The target is a DUF4469 domain-containing protein from Planctomycetia.

Target sequence: MLKPVLQALLLADYVYQDKRTGKKIVAGIFHTLLVRQPKDSHDIETPAEPTTELQRQILSLPDVERSGSPYVYISLTDVRNTIQLKLRYVSLETHLALFETGSFAVTSNSPIDIVEVFLPVPTLPPTPGVYALELLCEDEVIGAHRVVVKNVIEAER

Starting minibinder: QKFAIKISKEVKNEEEAKEESERLLKEVEEEEDEDVKFIPFIIPLGVPENGKLRIDFIFFKLENQ

Structure prediction before any mutation:
């Protein structure tokens, strides 16, 4: 299978389509996330054992708006028919994935067309470190967007 | 405004997490009367005892593009 060509992989505060021009607006592209002192870990409630799936769903019915939930913008060319994409956010220090999407499909009738996709992603974890948002096609990484998370230390930084 | 659904569950391994994500995605999309699409995120919450993984599944509603 021929692989698509990645033109852009961007993480931004928000992405939307300008209805007047049809162009995508990518606003607030970032590569550094500044976080305040991490919350005390014992203040983050993590149940030791779930009791039932129903109780789990009730407890996790979301406060669906999280501050700082960004968007990813992707543009590809050389897309032939339907391909399967996946996003994965990994620590470059530990090589562990912090989250990933399920696979999602993009389709093109012609490889010369530009395919654009944008989608929201969860709030990025606040732990200081070096990360990459990876785009995978058919389980192979075809591009990455680096993110550096730094703790805001008032007078010292 | 973005809309998301979060479901937290334990699974045995990464393969089961992917399978459960697909199952839950179908359930989430079937609850809508219209053809609404979501994108699933799989978020491991560390390594629990007895080899089970705690997972947050987050489903973001996709807006028309």
């Amino acid at each position: 299978m021929l692989k698509p060509v990645l033109q852009a992989l961007l993480l931004a505060d928000y992405v939307y389509q300008d209805k007047r021009t049809g162009k995508k607006i990518v606003a607030g592209i970032f590569h550094t996330l500044l976080v305040r002192q991490p919350k005390d870990s014992h203040d983050i409630e993590t149940p030791a054992e779930p009791t039932t799936e129903l109780q789990r769903q009730i407890l996790s019915l979301p406060d669906v708006e999280r501050s700082g939930s960004p968007y990813v913008y992707i543009s590809l060319t050389d897309v032939r028919n339907t391909i399967q994409l996946k996003l994965r956010y990994v620590s470059l220090e530990t090589h562990l994935a912090l989250f990933e999407t399920g696979s999602f499909a993009v389709t093109s009738n012609s490889p010369i067309d530009i395919v654009e996709v944008f989608l929201p992603v969860p709030t990025l974890p606040p732990t200081p470190g070096v990360y990459a948002l990876e785009l995978l096609c058919e389980d192979e990484v075809i591009g990455a967007h680096r993110v550096v998370v730094k703790n805001v230390i008032e007078a010292e930084r | 405004q973005k809309f998301a659904i979060k479901i937290s569950k334990e699974v045995k391994n990464e393969e089961e997490a992917k399978e459960e994500s697909e199952r839950l995605l179908k359930e989430v999309e079937e609850e809508e009367d219209e053809d609404v699409k979501f994108i699933p995120f799989i978020i491991p919450l560390g390594v629990p005892e007895n080899g089970k993984l705690r997972i947050d599944f987050i489903f973001f509603k996709l807006e028309n593009q």

All structures and binding effects described here are computed from modelled interfaces, not measured.

## Positions 3 and 41

The first variant introduces p.Phe3Leu and p.Phe41Val into the binder. Phe3, on the first strand, makes no lasting contact; Phe41, on the second, lies against target Phe99, Thr101 and Pro120–Pro122. The pair is predicted to strengthen the interaction, and this variant becomes the incumbent. Leu3 grazes target Leu59 and Leu61, Val41 retains Phe99 and Pro122, and binder Lys18 gains a salt bridge to target Glu100. A smaller side chain may suit this hydrophobic patch, although neither mutation is isolated.

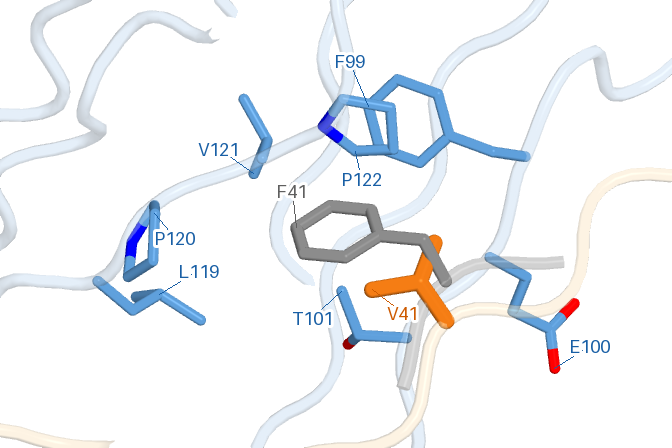
Position 41 in p.Phe41Val (old side chain gray, new orange), with target residues including Phe99 and Pro122 in blue. Only one of the repeated predictions is pictured each time, with dashes for its possible hydrogen bonds; some don't hold up in repeat predictions, and the text doesn't count them.

## Positions 27 and 43

The mutation p.Glu27Lys replaces a helix residue salt-bridged to target Arg56, while p.Ile43Phe enlarges a second-strand residue resting on target Pro122. Together they are a large setback for predicted binding. No reliable pose emerges; lysine may repel Arg56, or phenylalanine may crowd its site.

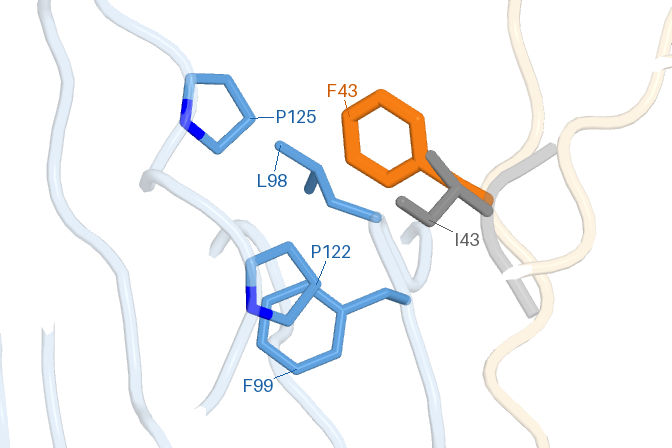
The p.Ile43Phe site with target Leu98, Phe99 and Pro122.

## Positions 3 and 10

In p.Leu3Lys and p.Glu10Tyr, both on the first strand, the outgoing leucine grazes target Leu59 and Leu61 and the glutamate has no stable partner. In silico, affinity falls far below the incumbent's. Neither new residue engages the target, and the binder shifts, detaching its Ile5, Ile7 and Glu31 from target Arg56. The local contacts do not explain this movement.

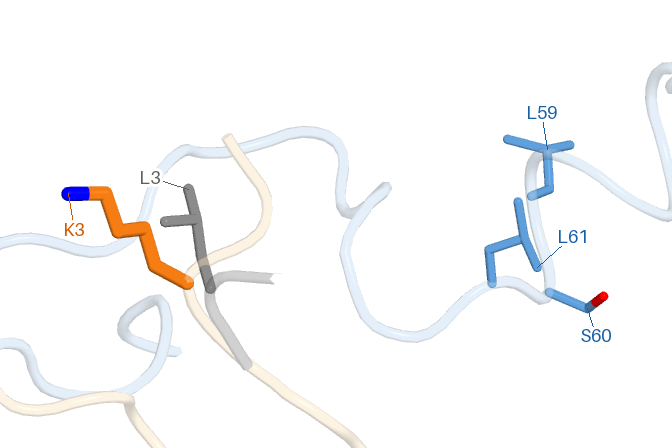
The p.Leu3Lys site with target Leu59, Ser60 and Leu61.

## Positions 2 and 18

Next come p.Lys2Glu and p.Lys18Val. Binder Lys2 brushes target Leu59, and Lys18, in the helix, pairs with target Glu100 while sitting near the like-charged Lys86. The modelled interaction weakens. Both replacements lack steady contacts, and the shifted binder lets go of target Arg56. The lost salt bridge may outweigh any relief from repulsion, though the charge reversal could also be responsible.

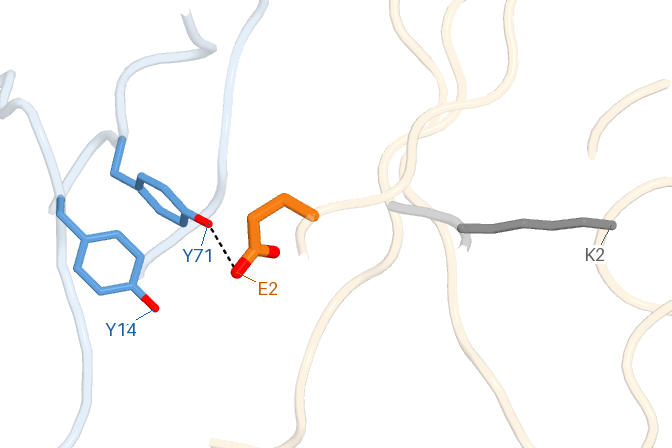
The p.Lys2Glu site with target Tyr14 and Tyr71, the old binder overlaid on the new pose.

## Positions 4 and 44

This variant carries p.Ala4Leu and p.Pro44Phe. Binder Ala4 touches target Leu59 and shares a backbone hydrogen bond with it; Pro44 skims target Ala97 and Leu98. Introduced into the incumbent, the pair is a setback for expected binding. Phe44 gains packing along target Ala97–Phe99 and a backbone bond to Leu98, but Leu4 keeps only the packing against Leu59. Disturbed first-strand pairing may cost more than the new contacts supply.

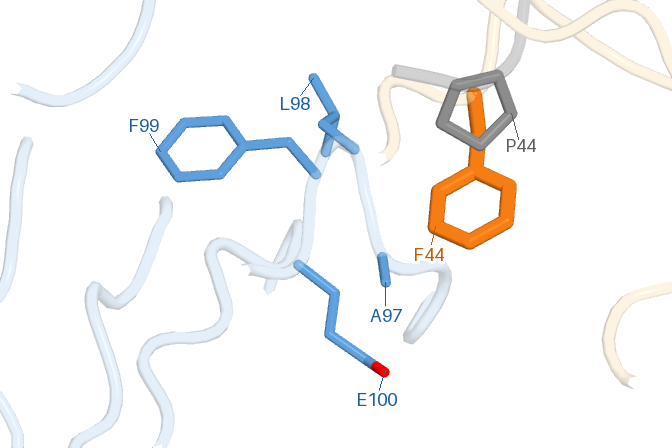
The p.Pro44Phe site with target Ala97, Leu98 and Phe99.

## Positions 6 and 65

Here p.Lys6Arg alters a first-strand residue lying against target Leu59, and p.Gln65Ile replaces the terminal glutamine, which touches target Phe118 and hydrogen-bonds to its backbone. Computed affinity declines sharply, and the binder cannot be placed with confidence. Isoleucine has no polar side-chain group, which may matter, but the bulkier arginine cannot be excluded.

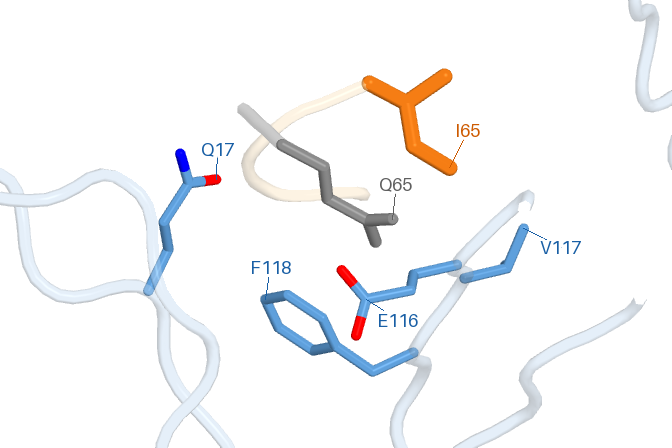
The p.Gln65Ile site with target Val117 and Phe118, the variant overlaid on the earlier pose.

## Positions 5 and 39

The mutations p.Ile5Met and p.Ile39Tyr replace binder isoleucines that contact, respectively, target Arg56 and the target patch of Thr101, Phe104 and Leu119. They are predicted to weaken the interaction. Tyr39 trades Phe104 for Pro120, hydrogen-bonding to its backbone, while Met5 disengages and the pose moves. Branched isoleucine may support the aliphatic stem of Arg56 better than flexible methionine does.

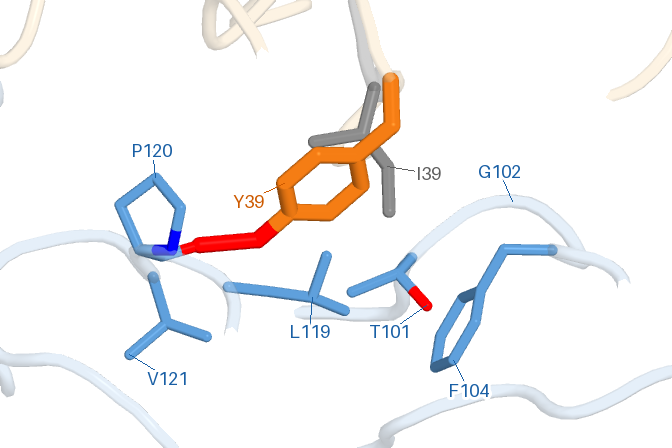
The p.Ile39Tyr site with target Thr101, Leu119 and Pro120.

## Positions 31 and 41

With p.Glu31Ile and p.Val41Trp, the binder exchanges a helix glutamate paired with target Arg56 and a valine seated on target Phe99 and Pro122. For modelled binding this is a severe setback, leaving no trustworthy pose. Either the missing charge pair or tryptophan's bulk could account for it.

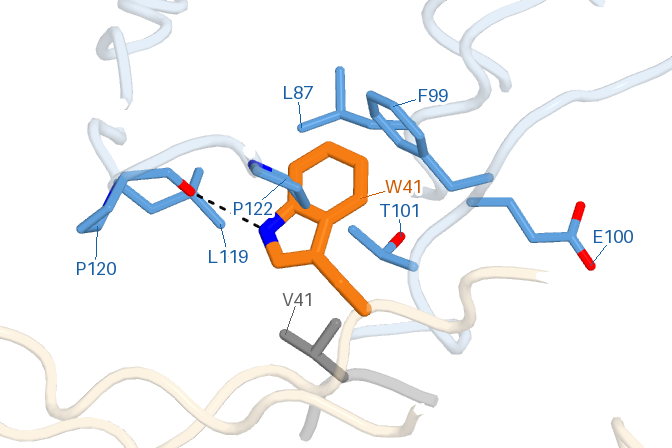
The p.Val41Trp site with target Phe99, Thr101 and Pro122.

## Positions 3 and 7

The mutation p.Leu3Phe restores the starting residue where leucine grazes target Leu59 and Leu61; p.Ile7Ser replaces a side chain touching target Leu54 and Arg56. In silico, affinity drops well below the incumbent's. Neither replacement holds a contact, and the displaced binder loses its salt bridges to target Arg56 and Glu100. Serine is plausibly too small and polar to replace isoleucine's packing.

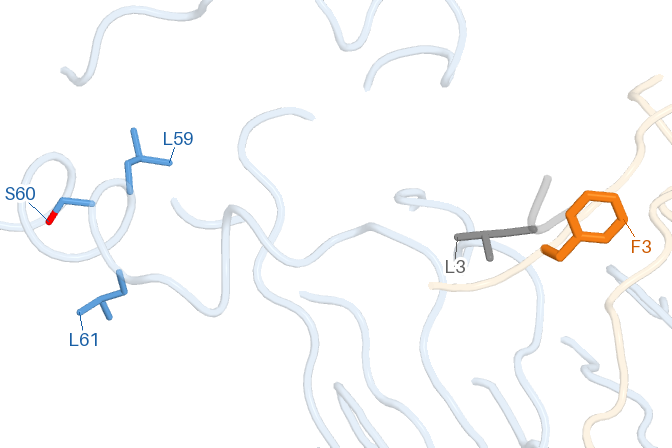
The p.Leu3Phe site with target Leu59, Ser60 and Leu61.

## Positions 8 and 60

This variant combines p.Ser8Thr and p.Phe60Leu. Binder Ser8 just reaches target Thr51, whereas Phe60, on the third strand, spans target Leu61 and Pro120–Pro122. The predicted interaction weakens greatly. Thr8 finds no partner, and Leu60 exchanges Leu61 for Leu119 as the binder moves, losing its packing on target Arg56. The aromatic ring may be needed to bridge these hydrophobic surfaces.

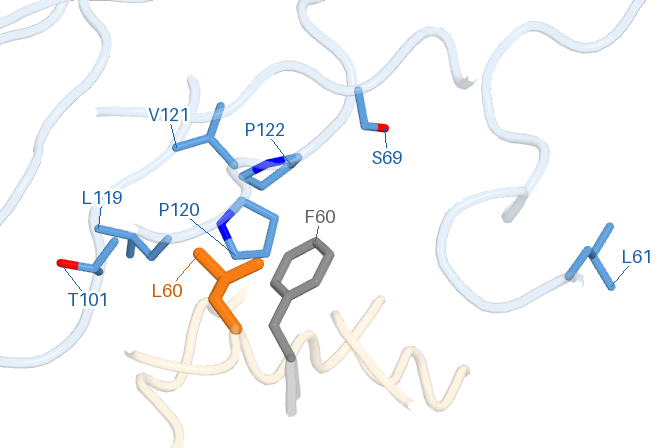
The p.Phe60Leu site with target Leu61 and Leu119–Pro122.

## Positions 3 and 39

Now p.Leu3Lys accompanies p.Ile39Leu. Binder Leu3 lightly touches target Leu59 and Leu61, and Ile39 lies on target Thr101, Phe104 and Leu119. The pair improves predicted binding, and both mutations pass into the new incumbent. Lys3 has no steady partner and Leu39 retains only Thr101 and Leu119, so the contacts do not explain the gain. Lysine is evidently tolerated here, which casts suspicion on p.Glu10Tyr in the earlier pairing.

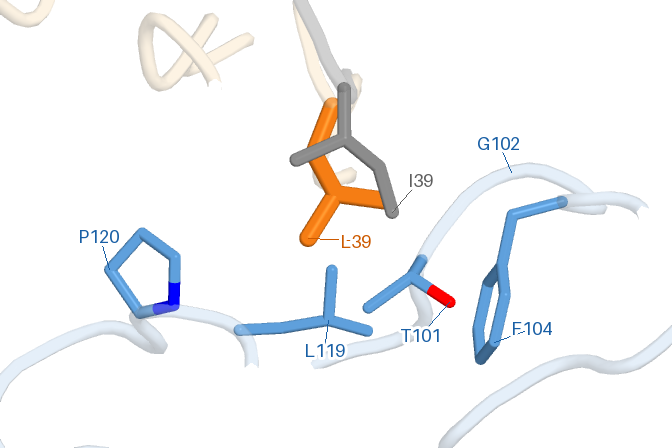
The p.Ile39Leu site with target Thr101, Phe104 and Leu119.

## Positions 7 and 65

In this variant p.Ile7Ser joins p.Gln65Asn. Binder Ile7 rests on target Arg56; Gln65 contacts target Val117 and Phe118, bonding to the latter's backbone. Computed affinity falls far short of the incumbent's. Both sites disengage and the pose changes. Asparagine keeps the amide but may lack the reach, while serine again fails to replace isoleucine's packing.

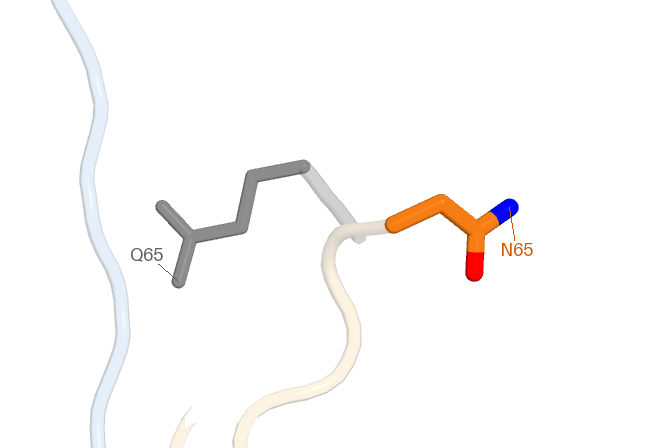
The p.Gln65Asn site, the old binder overlaid on the new pose, with no target residue close enough to draw.

## Positions 1 and 48

The mutations p.Gln1Asn, at the binder's amino terminus, and p.Pro48Gly, on its second strand, replace residues without lasting target contacts. They strengthen the modelled interaction and are both carried forward. Asn1 hydrogen-bonds to target Ser60 and lies along Ser60–Pro62, perhaps securing the start of the first strand. Gly48 remains unengaged, although an indirect effect through backbone flexibility is possible.

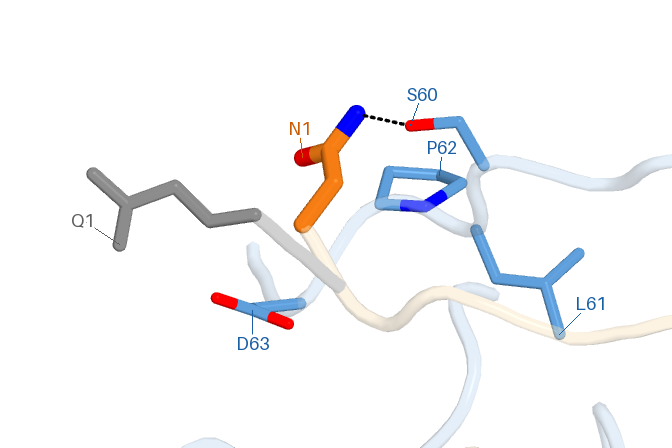
The p.Gln1Asn site with target Ser60–Asp63, the old binder overlaid on the new pose.

## Positions 2 and 10

Next are p.Lys2Thr and p.Glu10Trp. Binder Lys2 now hydrogen-bonds to the backbones of target Leu61 and Ser69 and lies against Ser69, Tyr71 and Pro120; Glu10 has no steady partner. The combination is a setback for expected binding. The pose shifts, with neither new residue engaged. Threonine probably lacks lysine's reach and charged tip, though tryptophan may contribute.

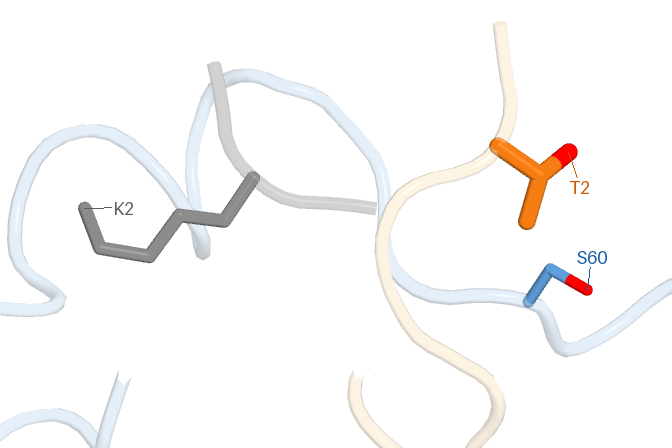
The p.Lys2Thr site with target Ser60, the old binder overlaid on the new pose.

## Positions 41 and 65

The reversion p.Val41Phe is paired with p.Gln65Ile. Binder Val41 sits on target Phe99 and Pro122, and Gln65 bonds to the backbone of target Phe118. In silico, affinity declines steeply. Phe41 adds target Thr101 and Val121, while Ile65 leaves Phe118 for Phe104 and Val117. The extra hydrophobic contact apparently cannot offset crowding at position 41, the lost hydrogen bond, or both.

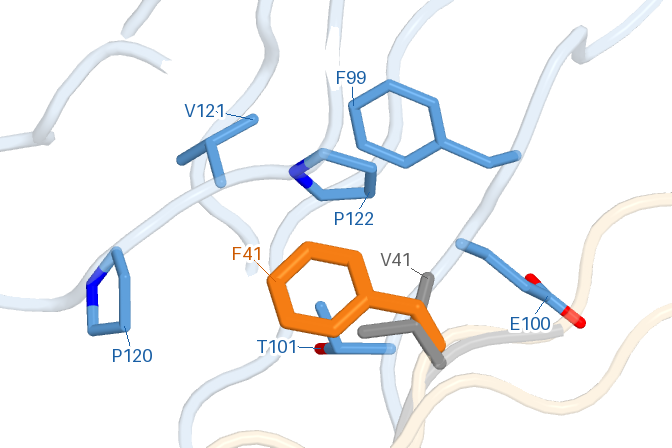
The p.Val41Phe site with target Phe99, Thr101, Val121 and Pro122.

## Positions 2 and 4

This variant introduces p.Lys2Arg and p.Ala4Leu. Binder Lys2 engages target Leu61, Ser69, Tyr71 and Pro120, and Ala4 pairs with the backbone of target Leu59. The predicted interaction is much weaker. In the shifted pose, Arg2 touches and hydrogen-bonds to Tyr71 alone, and Leu4 merely brushes Ser69. Both backbone pairings disappear, suggesting that retaining the charge is not enough to keep this strand aligned.

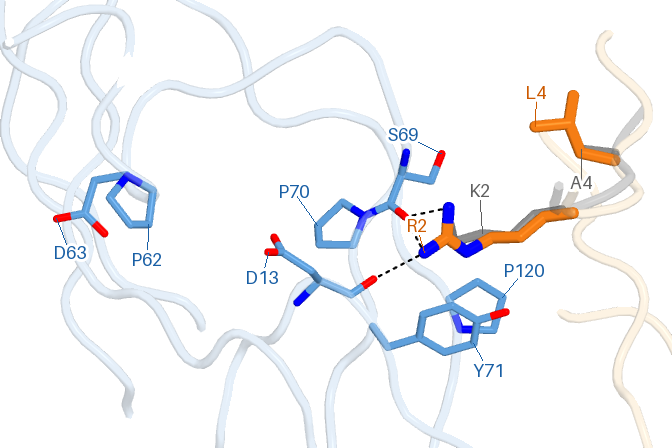
The p.Lys2Arg and p.Ala4Leu sites with target Ser69, Tyr71 and Pro120.

## What the predictions favor

The best design carries p.Gln1Asn, p.Phe3Lys, p.Ile39Leu, p.Phe41Val and p.Pro48Gly. Its modelled interface is confident, and its predicted binding far exceeds that of the starting design.

Final sequence: NKKAIKISKEVKNEEEAKEESERLLKEVEEEEDEDVKFLPVIIPLGVGENGKLRIDFIFFKLENQ

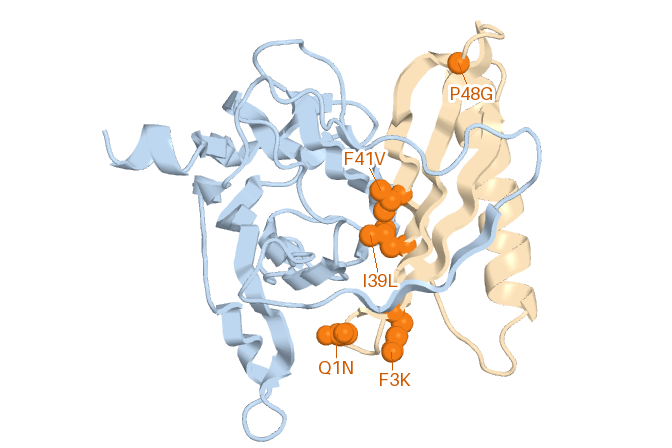
The final complex, with the target pale blue, the binder pale orange and side chains that differ from the start as orange spheres.

Because mutations come in pairs, individual preferences remain inferences. The predictions favor two paired strands: binder positions 2, 4 and 6 along target Leu61, Leu59 and Gln57, and positions 40 and 42 along target Gly102 and Glu100. The first is best served by a short amide at position 1, lysine at 2 and small alanine at 4. Target Arg56 favors branched hydrophobic residues at binder positions 5 and 7 and an acid at 31. The target surface around Phe99 and Leu119–Pro122 suits moderate aliphatic side chains at binder positions 39, 41 and 43, with an aromatic ring at 60, and target Phe118 favors glutamine at 65. Changes to avoid include aromatic bulk at 39, 41 or 43, shorter side chains at 7 or 65, and added packing that sacrifices strand pairing or the hold on Arg56.